Side-chain swaps in a nanobody against CutA1

The target, the divalent ion tolerance protein CutA1 from Desulfovibrionaceae: MSVTLVYITAGDAQEAREIGAELVMRHLAACVNIFDKMESMYWWEGEIKTASEVVLIAKTSPELVGKLTEAVKNLHSYDCPCVVALESKEGNEEFFKWVHSHTS

The starting binder, a nanobody (VHH): EVQLLESGGGEVQPGGSLRLSCAASGFLLQFFIMSWYRQAPGKQREWVSTITSDGDTEYAESVKGRFTISRDNAKNTLYLQMSSLRAEDTAVYYCARLVYIRQNGVQYKYLVWGQGTLVTVKP

Computed backbone of the complex, before any changes:
């Protein structure tokens, strides 16, 4: 039994809260952590650009990653949002059971 | 299912006060952009006030200083406290949730409305 962390970025805190709430309400994630005040840095048209963004980390069952990803894509303001799954190796088994119970 | 139910409307004298309530079900209103709109007879529905998930508020110029939008997260309820009411405030007041949805690669936004509650300010 494992839990998948899904790394998601959003353009602002309002979008992050709405996406997070929808994922939890639909049982696509057991919980979401929201980290405001993140600075992105990236190449764009030959220059290094920065942007103020928000990070979400969703905790879900591995089998739901596909559905979670599609929900985020449909909810997100970006055409190509950052949605990246990170598989867990091991952890607190009781927390893992809790995640699965809220995503089934 | 998502539902919004307004209450607290009624008749009031000029200069009076009323508090409107909007009970939400099917979602946690504290995480979404919530608004009040109103529609006077024969007029288009107009924006009154908005509250964001982090509690920032905005008001139409015609109601600034007289109306206050707020919410009670434990009751999942949005409020509009109206004071110094005038005849031009007579309208049906609607609670609304802003929704974003993407279909066929195109993002749409629209408002989910309640049934409305009538406020009448007597002459």
């Amino acid at each position: 039994m494992s839990v998948t962390l899904v790394y998601i970025t959003a353009g602002d805190a309002q979008e992050a809260r709405e996406i997070g709430a929808e994922l939890v309400m639909r049982h696509l994630a057991a919980c979401v952590n929201i980290f405001d005040k993140m600075e992105s840095m990236y190449w764009w048209e030959g220059e290094i650009k920065t942007a103020s963004e928000v990070v979400l980390i969703a905790k879900t069952s591995p089998e739901l990653v596909g559905k979670l990803t599609e929900a985020v894509k449909n909810l997100h303001s970006y055409d190509c949002p950052c949605v990246v799954a990170l598989e867990s190796k091991e952890g607190n088994e009781e927390f893992f059971k809790w995640v699965h119970s809220h995503t089934s | 299912e998502v539902q919004l139910l307004e209450s607290g409307g009624g008749e009031v004298q000029p200069g009076g006060s009323l508090r409107l309530s909007c009970a939400a079900s099917g979602f946690l209103l504290q995480f979404f952009i919530m608004s009040w709109y109103r529609q006077a007879p024969g007029k288009q529905r107009e924006w009154v006030s908005t509250i964001t998930s982090d509690g920032d508020t905005e008001y139409a110029e015609s109601v600034k200083g007289r109306f206050t939008i707020s919410r009670d997260n434990a009751k999942n309820t949005l409020y509009l406290q109206m004071s110094s009411l005038r005849a031009e405030d007579t309208a049906v007041y609607y609670c609304a949730r802003l929704v974003y949805i993407r279909q066929n690669g195109v993002q749409y936004k629209y408002l989910v409305w309640g049934q409305g509650t009538l406020v009448t300010v007597k002459p």

The site comprised a target helix running from Gln14 to Met25 and a second stretch, Lys73 to Asp79, where a helix gave way to a loop. The nanobody's CDR1 and CDR2 loops faced the first helix, while CDR3 reached both regions. All structures and binding changes described here were computed predictions, not laboratory observations. Residues are numbered sequentially along each chain rather than by an antibody scheme, and every swap was in the binder.

1. The first mutant carried Tyr100→Arg in CDR3, where the tyrosine had only grazed target Glu18 and Leu75. There was reason to expect stronger binding, and this mutant became the current lead. Arg100 formed a salt bridge with target Glu18, which probably outweighed the hydrogen bonds lost from binder Arg102 and Gln107 to the target backbone at Lys73 and His76.

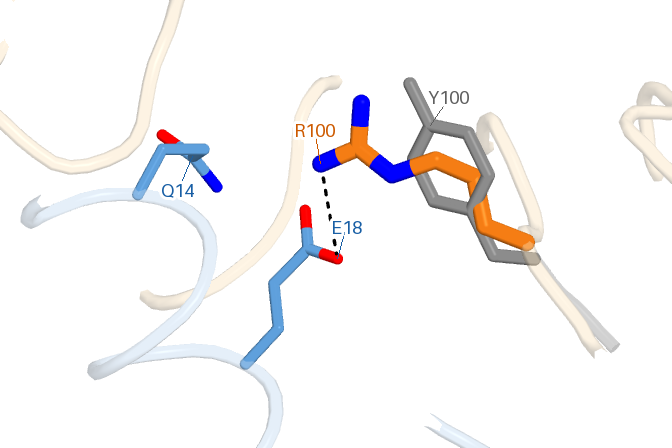
Tyr100→Arg near target Gln14 and Glu18, with the old side chain gray, the new one orange and target residues blue. Dashes in these pictures mark polar contacts in a single prediction; a bond that most other predictions lack is treated as absent in the text.

2. Phe31→Arg replaced a CDR1 residue whose ring lay against target Arg17 and Ala21 and whose backbone hydrogen-bonded to target Gln14. The predicted binding outlook was strongly negative, and the lead was kept. No reliable bound arrangement emerged. A positive charge was presumably a poor substitute for a nonpolar ring beside the target's own arginine.

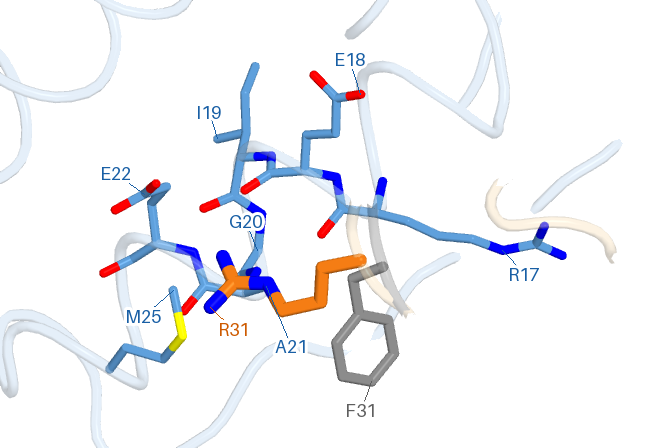
Phe31→Arg laid onto the lead's pose, along target Arg17 to Glu22 and Met25.

3. Ile33→Ser in CDR1 came with Ser53→Gly in CDR2. Ile33 had rested on target Gln14, and Ser53 had hydrogen-bonded to target Gln14 and Arg17. With these swaps, the binder was predicted to grip far worse, and both were dropped. It could not be placed with confidence. Trimming both side chains may have left target Gln14 poorly supported.

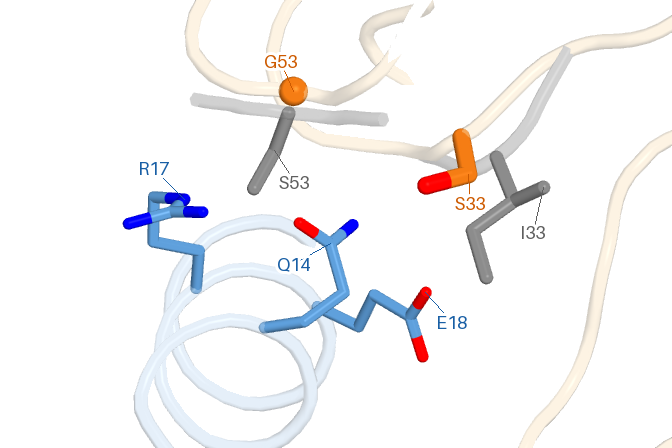
Ser53→Gly and Ile33→Ser near target Gln14, Arg17 and Glu18.

4. Phe27→Arg removed a CDR1 ring from target Met25, while Gln107→Asn shortened a CDR3 residue that brushed target His76 and Ser77. When the pair was modeled, the complex was destabilized, so the lead stood. Arg27 still touched Met25 and formed a salt bridge with target Glu22, but sat near the like charge of target Arg26. Binder Arg97 lost its own bridge to Glu22, suggesting that the new pairing merely displaced an existing one.

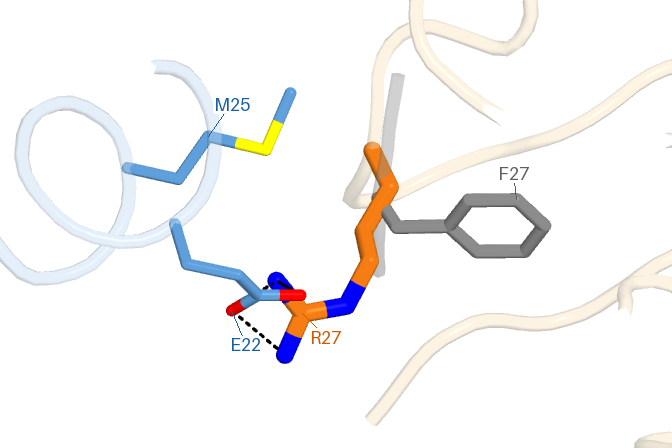
Phe27→Arg near target Glu22 and Met25.

5. Phe27→Tyr added a hydroxyl to the ring on target Met25, and Asp54→Glu lengthened a CDR2 residue at the edge of target Arg17. Weaker binding was expected, and neither swap was kept. Tyr27 stayed on Met25. Glu54 leaned on Arg17 but approached target Asp36, while binder Phe31 and Ser53 lost their contacts with Arg17. Charge repulsion and disturbed neighbors were both plausible costs.

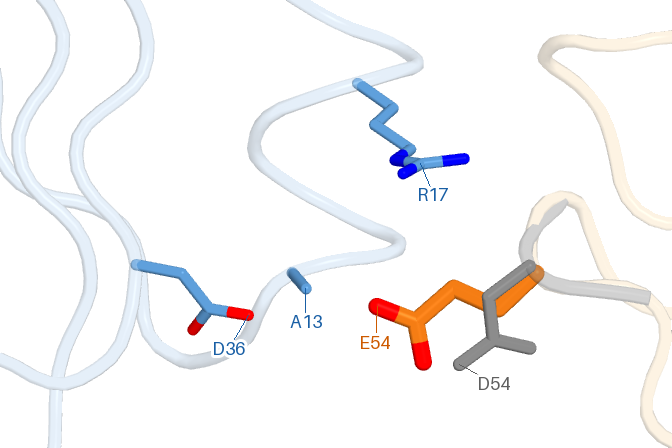
Asp54→Glu near target Ala13, Arg17 and Asp36.

6. Ser53→Tyr alone replaced the small residue that hydrogen-bonded to target Gln14 and Arg17. The computed outlook for binding was sharply negative, and the mutant was set aside. No dependable complex was obtained; the ring was probably too bulky for a position so close to the helix.

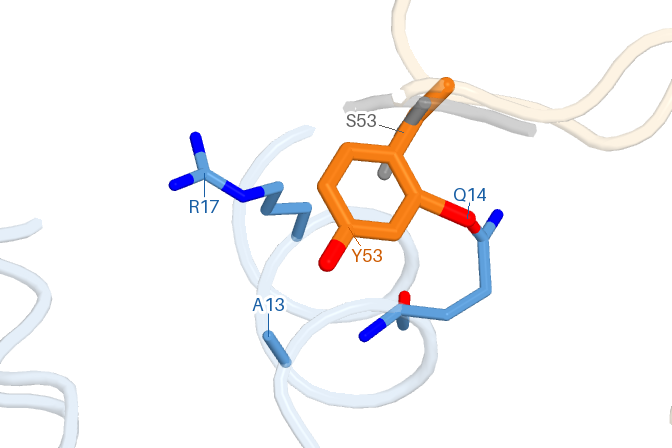
Ser53→Tyr near target Ala13, Gln14 and Arg17.

7. Phe31→Asn took the ring off target Arg17 and Ala21, and Asp54→Ser removed an acid lightly touching that arginine. The modeled grip on the target was much poorer, and the lead was unchanged. The binder's placement was uncertain. Lost packing, lost charge attraction or both could have been responsible.

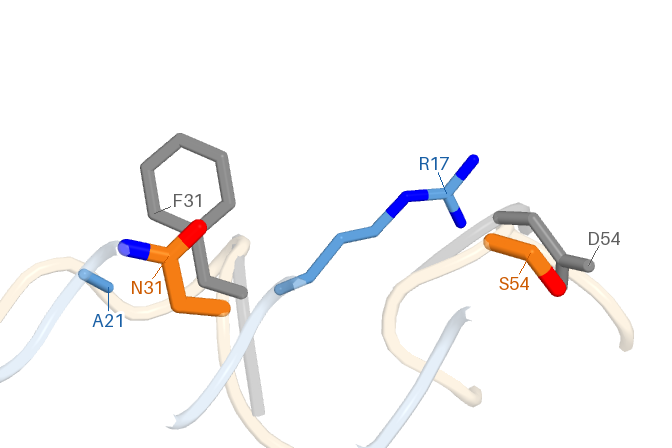
Phe31→Asn and Asp54→Ser laid onto the lead's pose, near target Arg17 and Ala21.

8. Phe32→Lys altered a CDR1 ring spread across target Glu18, Ala21, Glu22 and Met25. In the model, the complex was greatly destabilized, and the swap was discarded. No convincing pose remained. Despite the nearby acids, this position seemed to need a broad packing surface more than a positive charge.

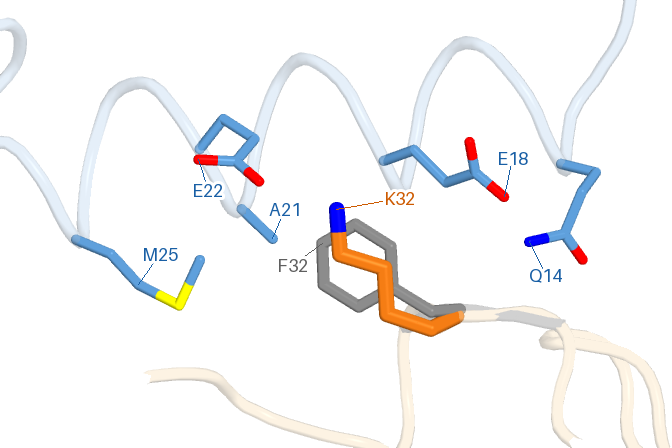
Phe32→Lys laid onto the lead's pose, near target Glu18, Ala21, Glu22 and Met25.

9. Phe31→Asn was tried by itself, again removing the ring from target Arg17 and Ala21. There was reason to expect far weaker binding, and the lead stayed. Once more the binder had no trustworthy placement. This swap was thus damaging without any change at position 54, probably because a small amide could not cover the same surface.

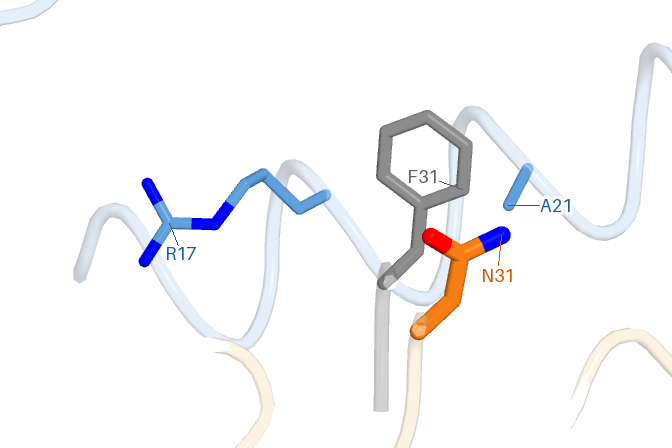
Phe31→Asn near target Arg17 and Ala21.

10. Phe32→Gln and Ser53→Arg replaced the ring spanning target Glu18 to Met25 and the serine bonded to target Gln14 and Arg17. The predicted outlook was very unfavorable, and neither was retained. No bound geometry could be relied on. Lost ring packing and crowding at position 53 were both consistent with the earlier single swaps.

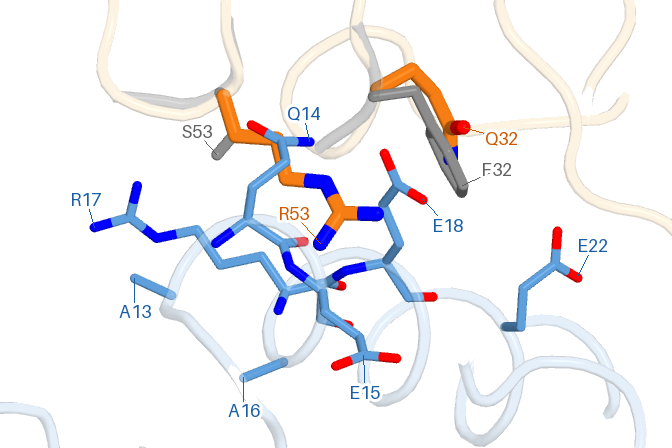
Phe32→Gln and Ser53→Arg laid onto the lead's pose, near target Ala13 to Glu18 and Glu22.

11. Leu28→Pro in CDR1 accompanied Thr52→Asn in CDR2. The leucine had lain against target Met25, and the threonine had skimmed target Gln14. With this pair, the binder was predicted to grip better, and the mutant became the current lead. The new residues touched the target as the old ones had, so the contacts did not explain the gain. Proline may have stiffened its loop, but neither swap was tested alone.

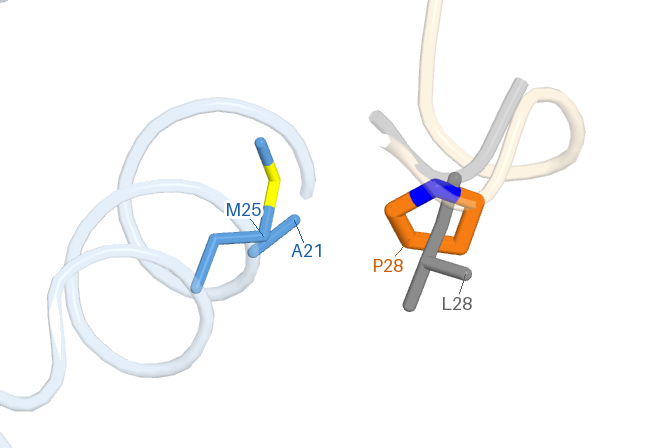
Leu28→Pro near target Ala21 and Met25.

12. Pro28→Gln was combined with Arg102→Asp in CDR3. Pro28 had rested on target Met25; Arg102 had hydrogen-bonded to the target backbone at Asn74, Ser77 and Tyr78 and formed a salt bridge with target Asp79. When modeled, the complex was severely destabilized, and the lead was kept. No credible pose was found. Reversing the charge opposite Asp79 was the likelier cause, though losing the proline may have contributed.

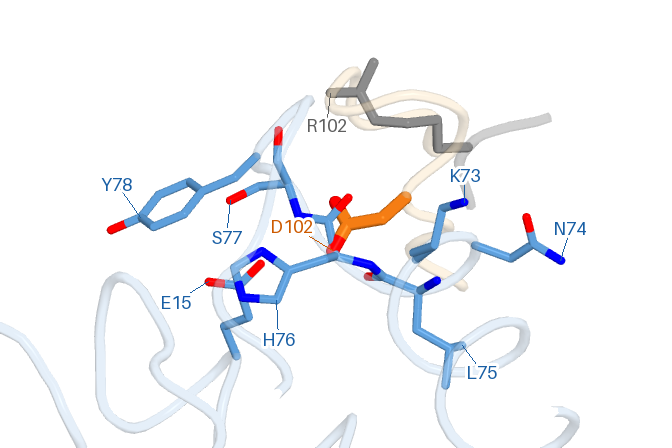
Arg102→Asp laid onto the lead's pose, near target Glu15 and Lys73 to Tyr78.

13. Leu98→Arg and Gln107→Leu both lay in CDR3. Leu98 had made no lasting target contact, and Gln107 had only brushed target His76 and Ser77. Stronger binding was expected, and this mutant became the current lead. Neither new residue gained contacts, but binder Arg100 added packing and a salt bridge with target Glu15, plus a hydrogen bond to the backbone of target Leu75. The benefit appeared indirect, perhaps through a shift in the loop.

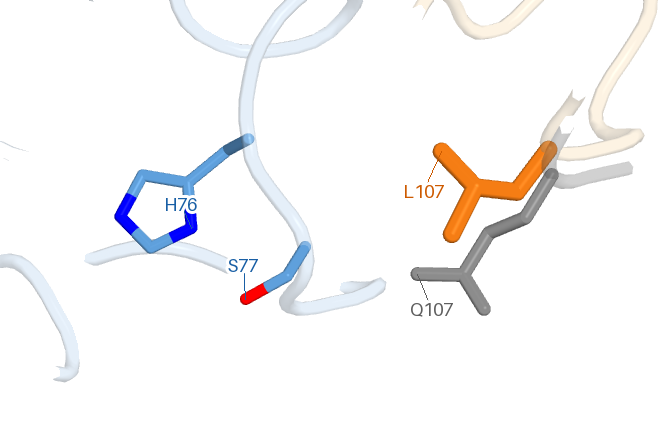
Gln107→Leu near target His76 and Ser77.

14. Phe27→Gln and Phe31→Trp changed the ring on target Met25 and the ring on target Arg17 and Ala21. The computed binding outlook was negative, and the lead stood. Both positions kept their contacts, and Trp31 also reached target Val32 and Ile34. The contacts gave no clear reason for the decline, which could have come from either swap.

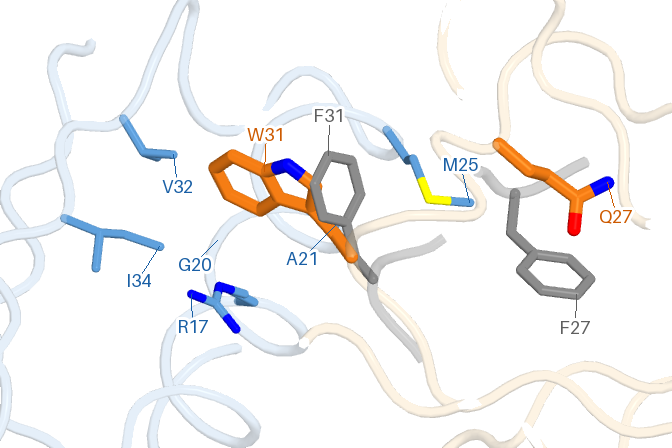
Phe31→Trp and Phe27→Gln near target Arg17, Ala21, Met25, Val32 and Ile34.

15. Phe32→Arg replaced the ring that now covered target Glu18, Ala21 and Glu22. The binder was predicted to hold the target far less well, and the swap was dropped. Its bound position could not be established. As with lysine, a flexible cation apparently could not stand in for the ring.

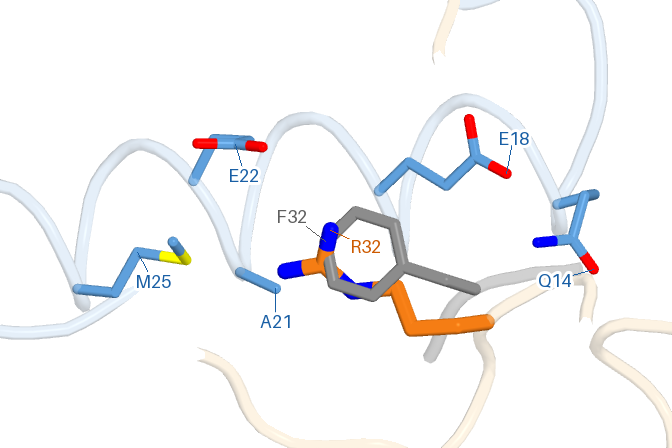
Phe32→Arg laid onto the lead's pose, near target Glu18, Ala21, Glu22 and Met25.

16. Phe31→Ile changed the ring on target Arg17 and Ala21, while Arg97→Ser removed the CDR3 partner of target Glu22. The modeled complex was greatly destabilized, and the lead was retained. Ile31 preserved the old contacts, but Ser97 made no steady ones, and binder Phe32 also lost touch with Glu22. The missing salt bridge was a likely cause, although isoleucine may also have packed less well.

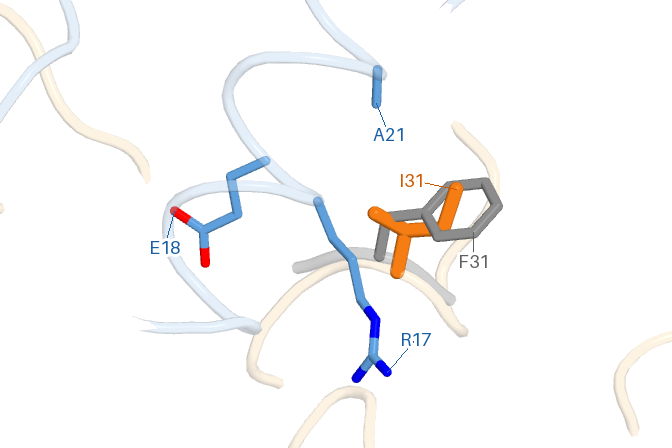
Phe31→Ile near target Arg17, Glu18 and Ala21.

17. Ile33→Ser was paired with Arg100→Leu. Ile33 had rested on target Gln14, and Arg100 had bridged target Glu15 and Glu18. There was reason to expect much weaker binding, and neither swap went forward. Ser33 still touched Gln14 and gained a backbone hydrogen bond to Glu18, but Leu100 merely grazed target Asn74 and Leu75. Binder Asp54 also lost a salt bridge to target Arg17. The lost charge pairs probably dominated.

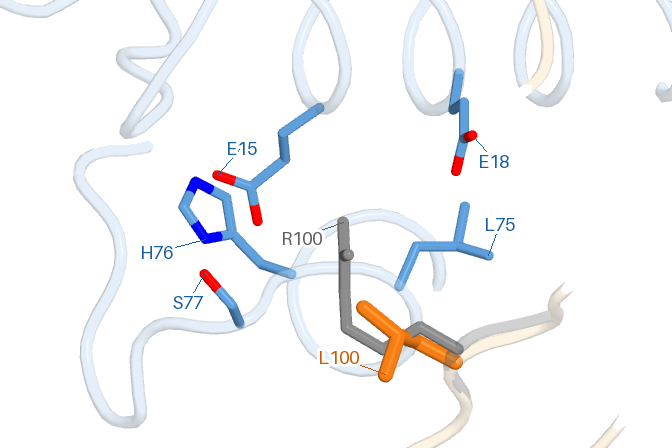
Arg100→Leu near target Glu15, Glu18 and Leu75 to Ser77.

18. Phe32→Tyr and Arg100→Phe altered the ring on target Glu18, Ala21 and Glu22 and the arginine paired with target Glu15 and Glu18. The predicted outlook was strongly negative, and the lead remained. Tyr32 hydrogen-bonded to Glu22, which lost its salt bridge with binder Arg97, while Phe100 scarcely reached the target. A neutral hydrogen bond seemed poor compensation for the missing salt bridges.

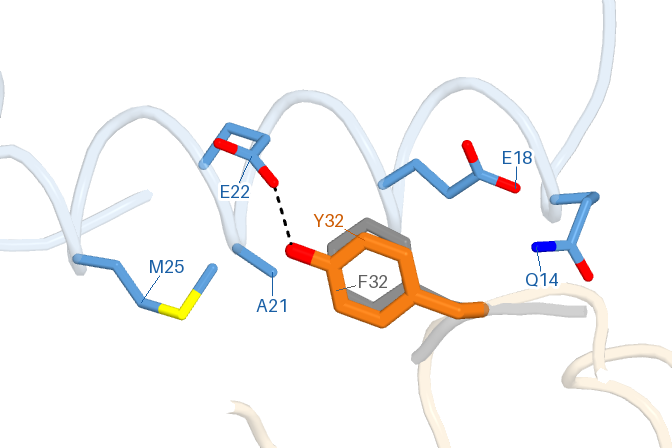
Phe32→Tyr near target Glu18, Ala21, Glu22 and Met25.

19. Ser53→Gly removed the hydroxyl bonded to target Gln14 and Arg17, and Arg100→Tyr restored the starting residue in place of the partner of target Glu15 and Glu18. With both, the computed grip was far worse, and the lead was kept. Gly53 retained only the backbone hydrogen bond to Gln14, and Tyr100 lightly touched target Asn74 and Leu75. Polar contacts lost at either position could have accounted for the decline.

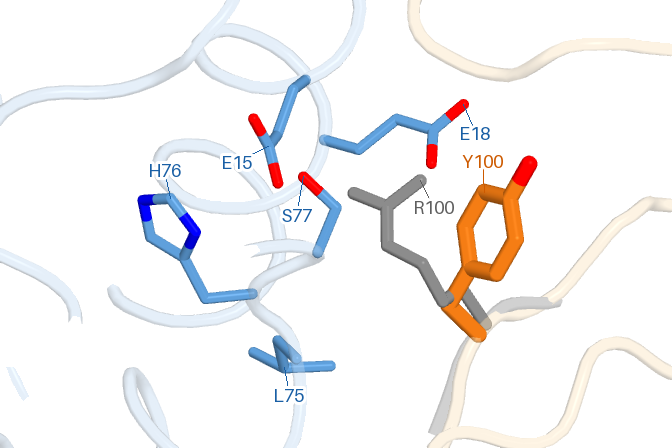
Arg100→Tyr near target Glu15, Glu18 and Leu75 to Ser77.

The best design overall was mutant 13, which carried Leu28→Pro, Thr52→Asn, Leu98→Arg, Tyr100→Arg and Gln107→Leu. It was predicted to bind far better than the starting nanobody, and its interface was modeled with moderate confidence.

Its sequence: EVQLLESGGGEVQPGGSLRLSCAASGFPLQFFIMSWYRQAPGKQREWVSTINSDGDTEYAESVKGRFTISRDNAKNTLYLQMSSLRAEDTAVYYCARRVRIRQNGVLYKYLVWGQGTLVTVKP

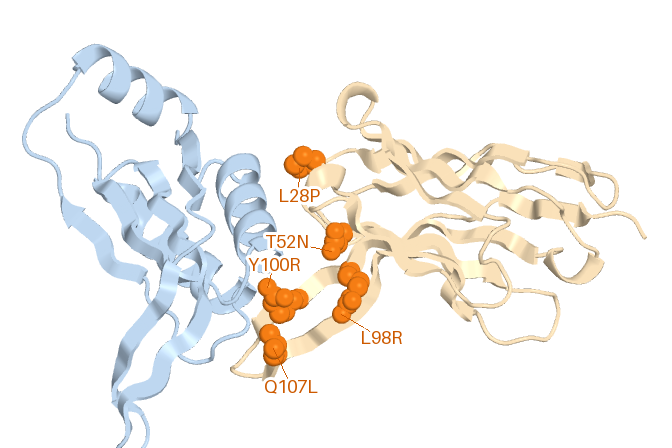
The whole final complex, with the target pale blue, the binder pale orange and side chains that differ from the start as orange spheres.

Against this target, the predictions favored nonpolar packing along the first helix, flanked by well-placed charges. Phenylalanines at binder positions 31 and 32 covered the surface around target Ala21, binder Phe27 and Pro28 met target Met25, and binder Ile33 rested on target Gln14. A small hydrogen-bonding serine suited position 53, next to an aspartate at 54 that paired with target Arg17. In CDR3, the favored arginines matched the target's acids: Arg97 with Glu22, Arg100 with Glu15 and Glu18, and Arg102 with Asp79 and the nearby backbone. Single swaps supported the preferences at positions 31, 32, 53 and 100, while the others rested on paired swaps and modeled contacts.

The predictions disfavored positive charges at 31 or 32, a small polar residue at 31, bulk at 53, and every mutant that gave up one of those CDR3 arginines. They also argued against placing like charges near target Arg26 or Asp36, and against new partners for target Glu22 that came at the expense of binder Arg97.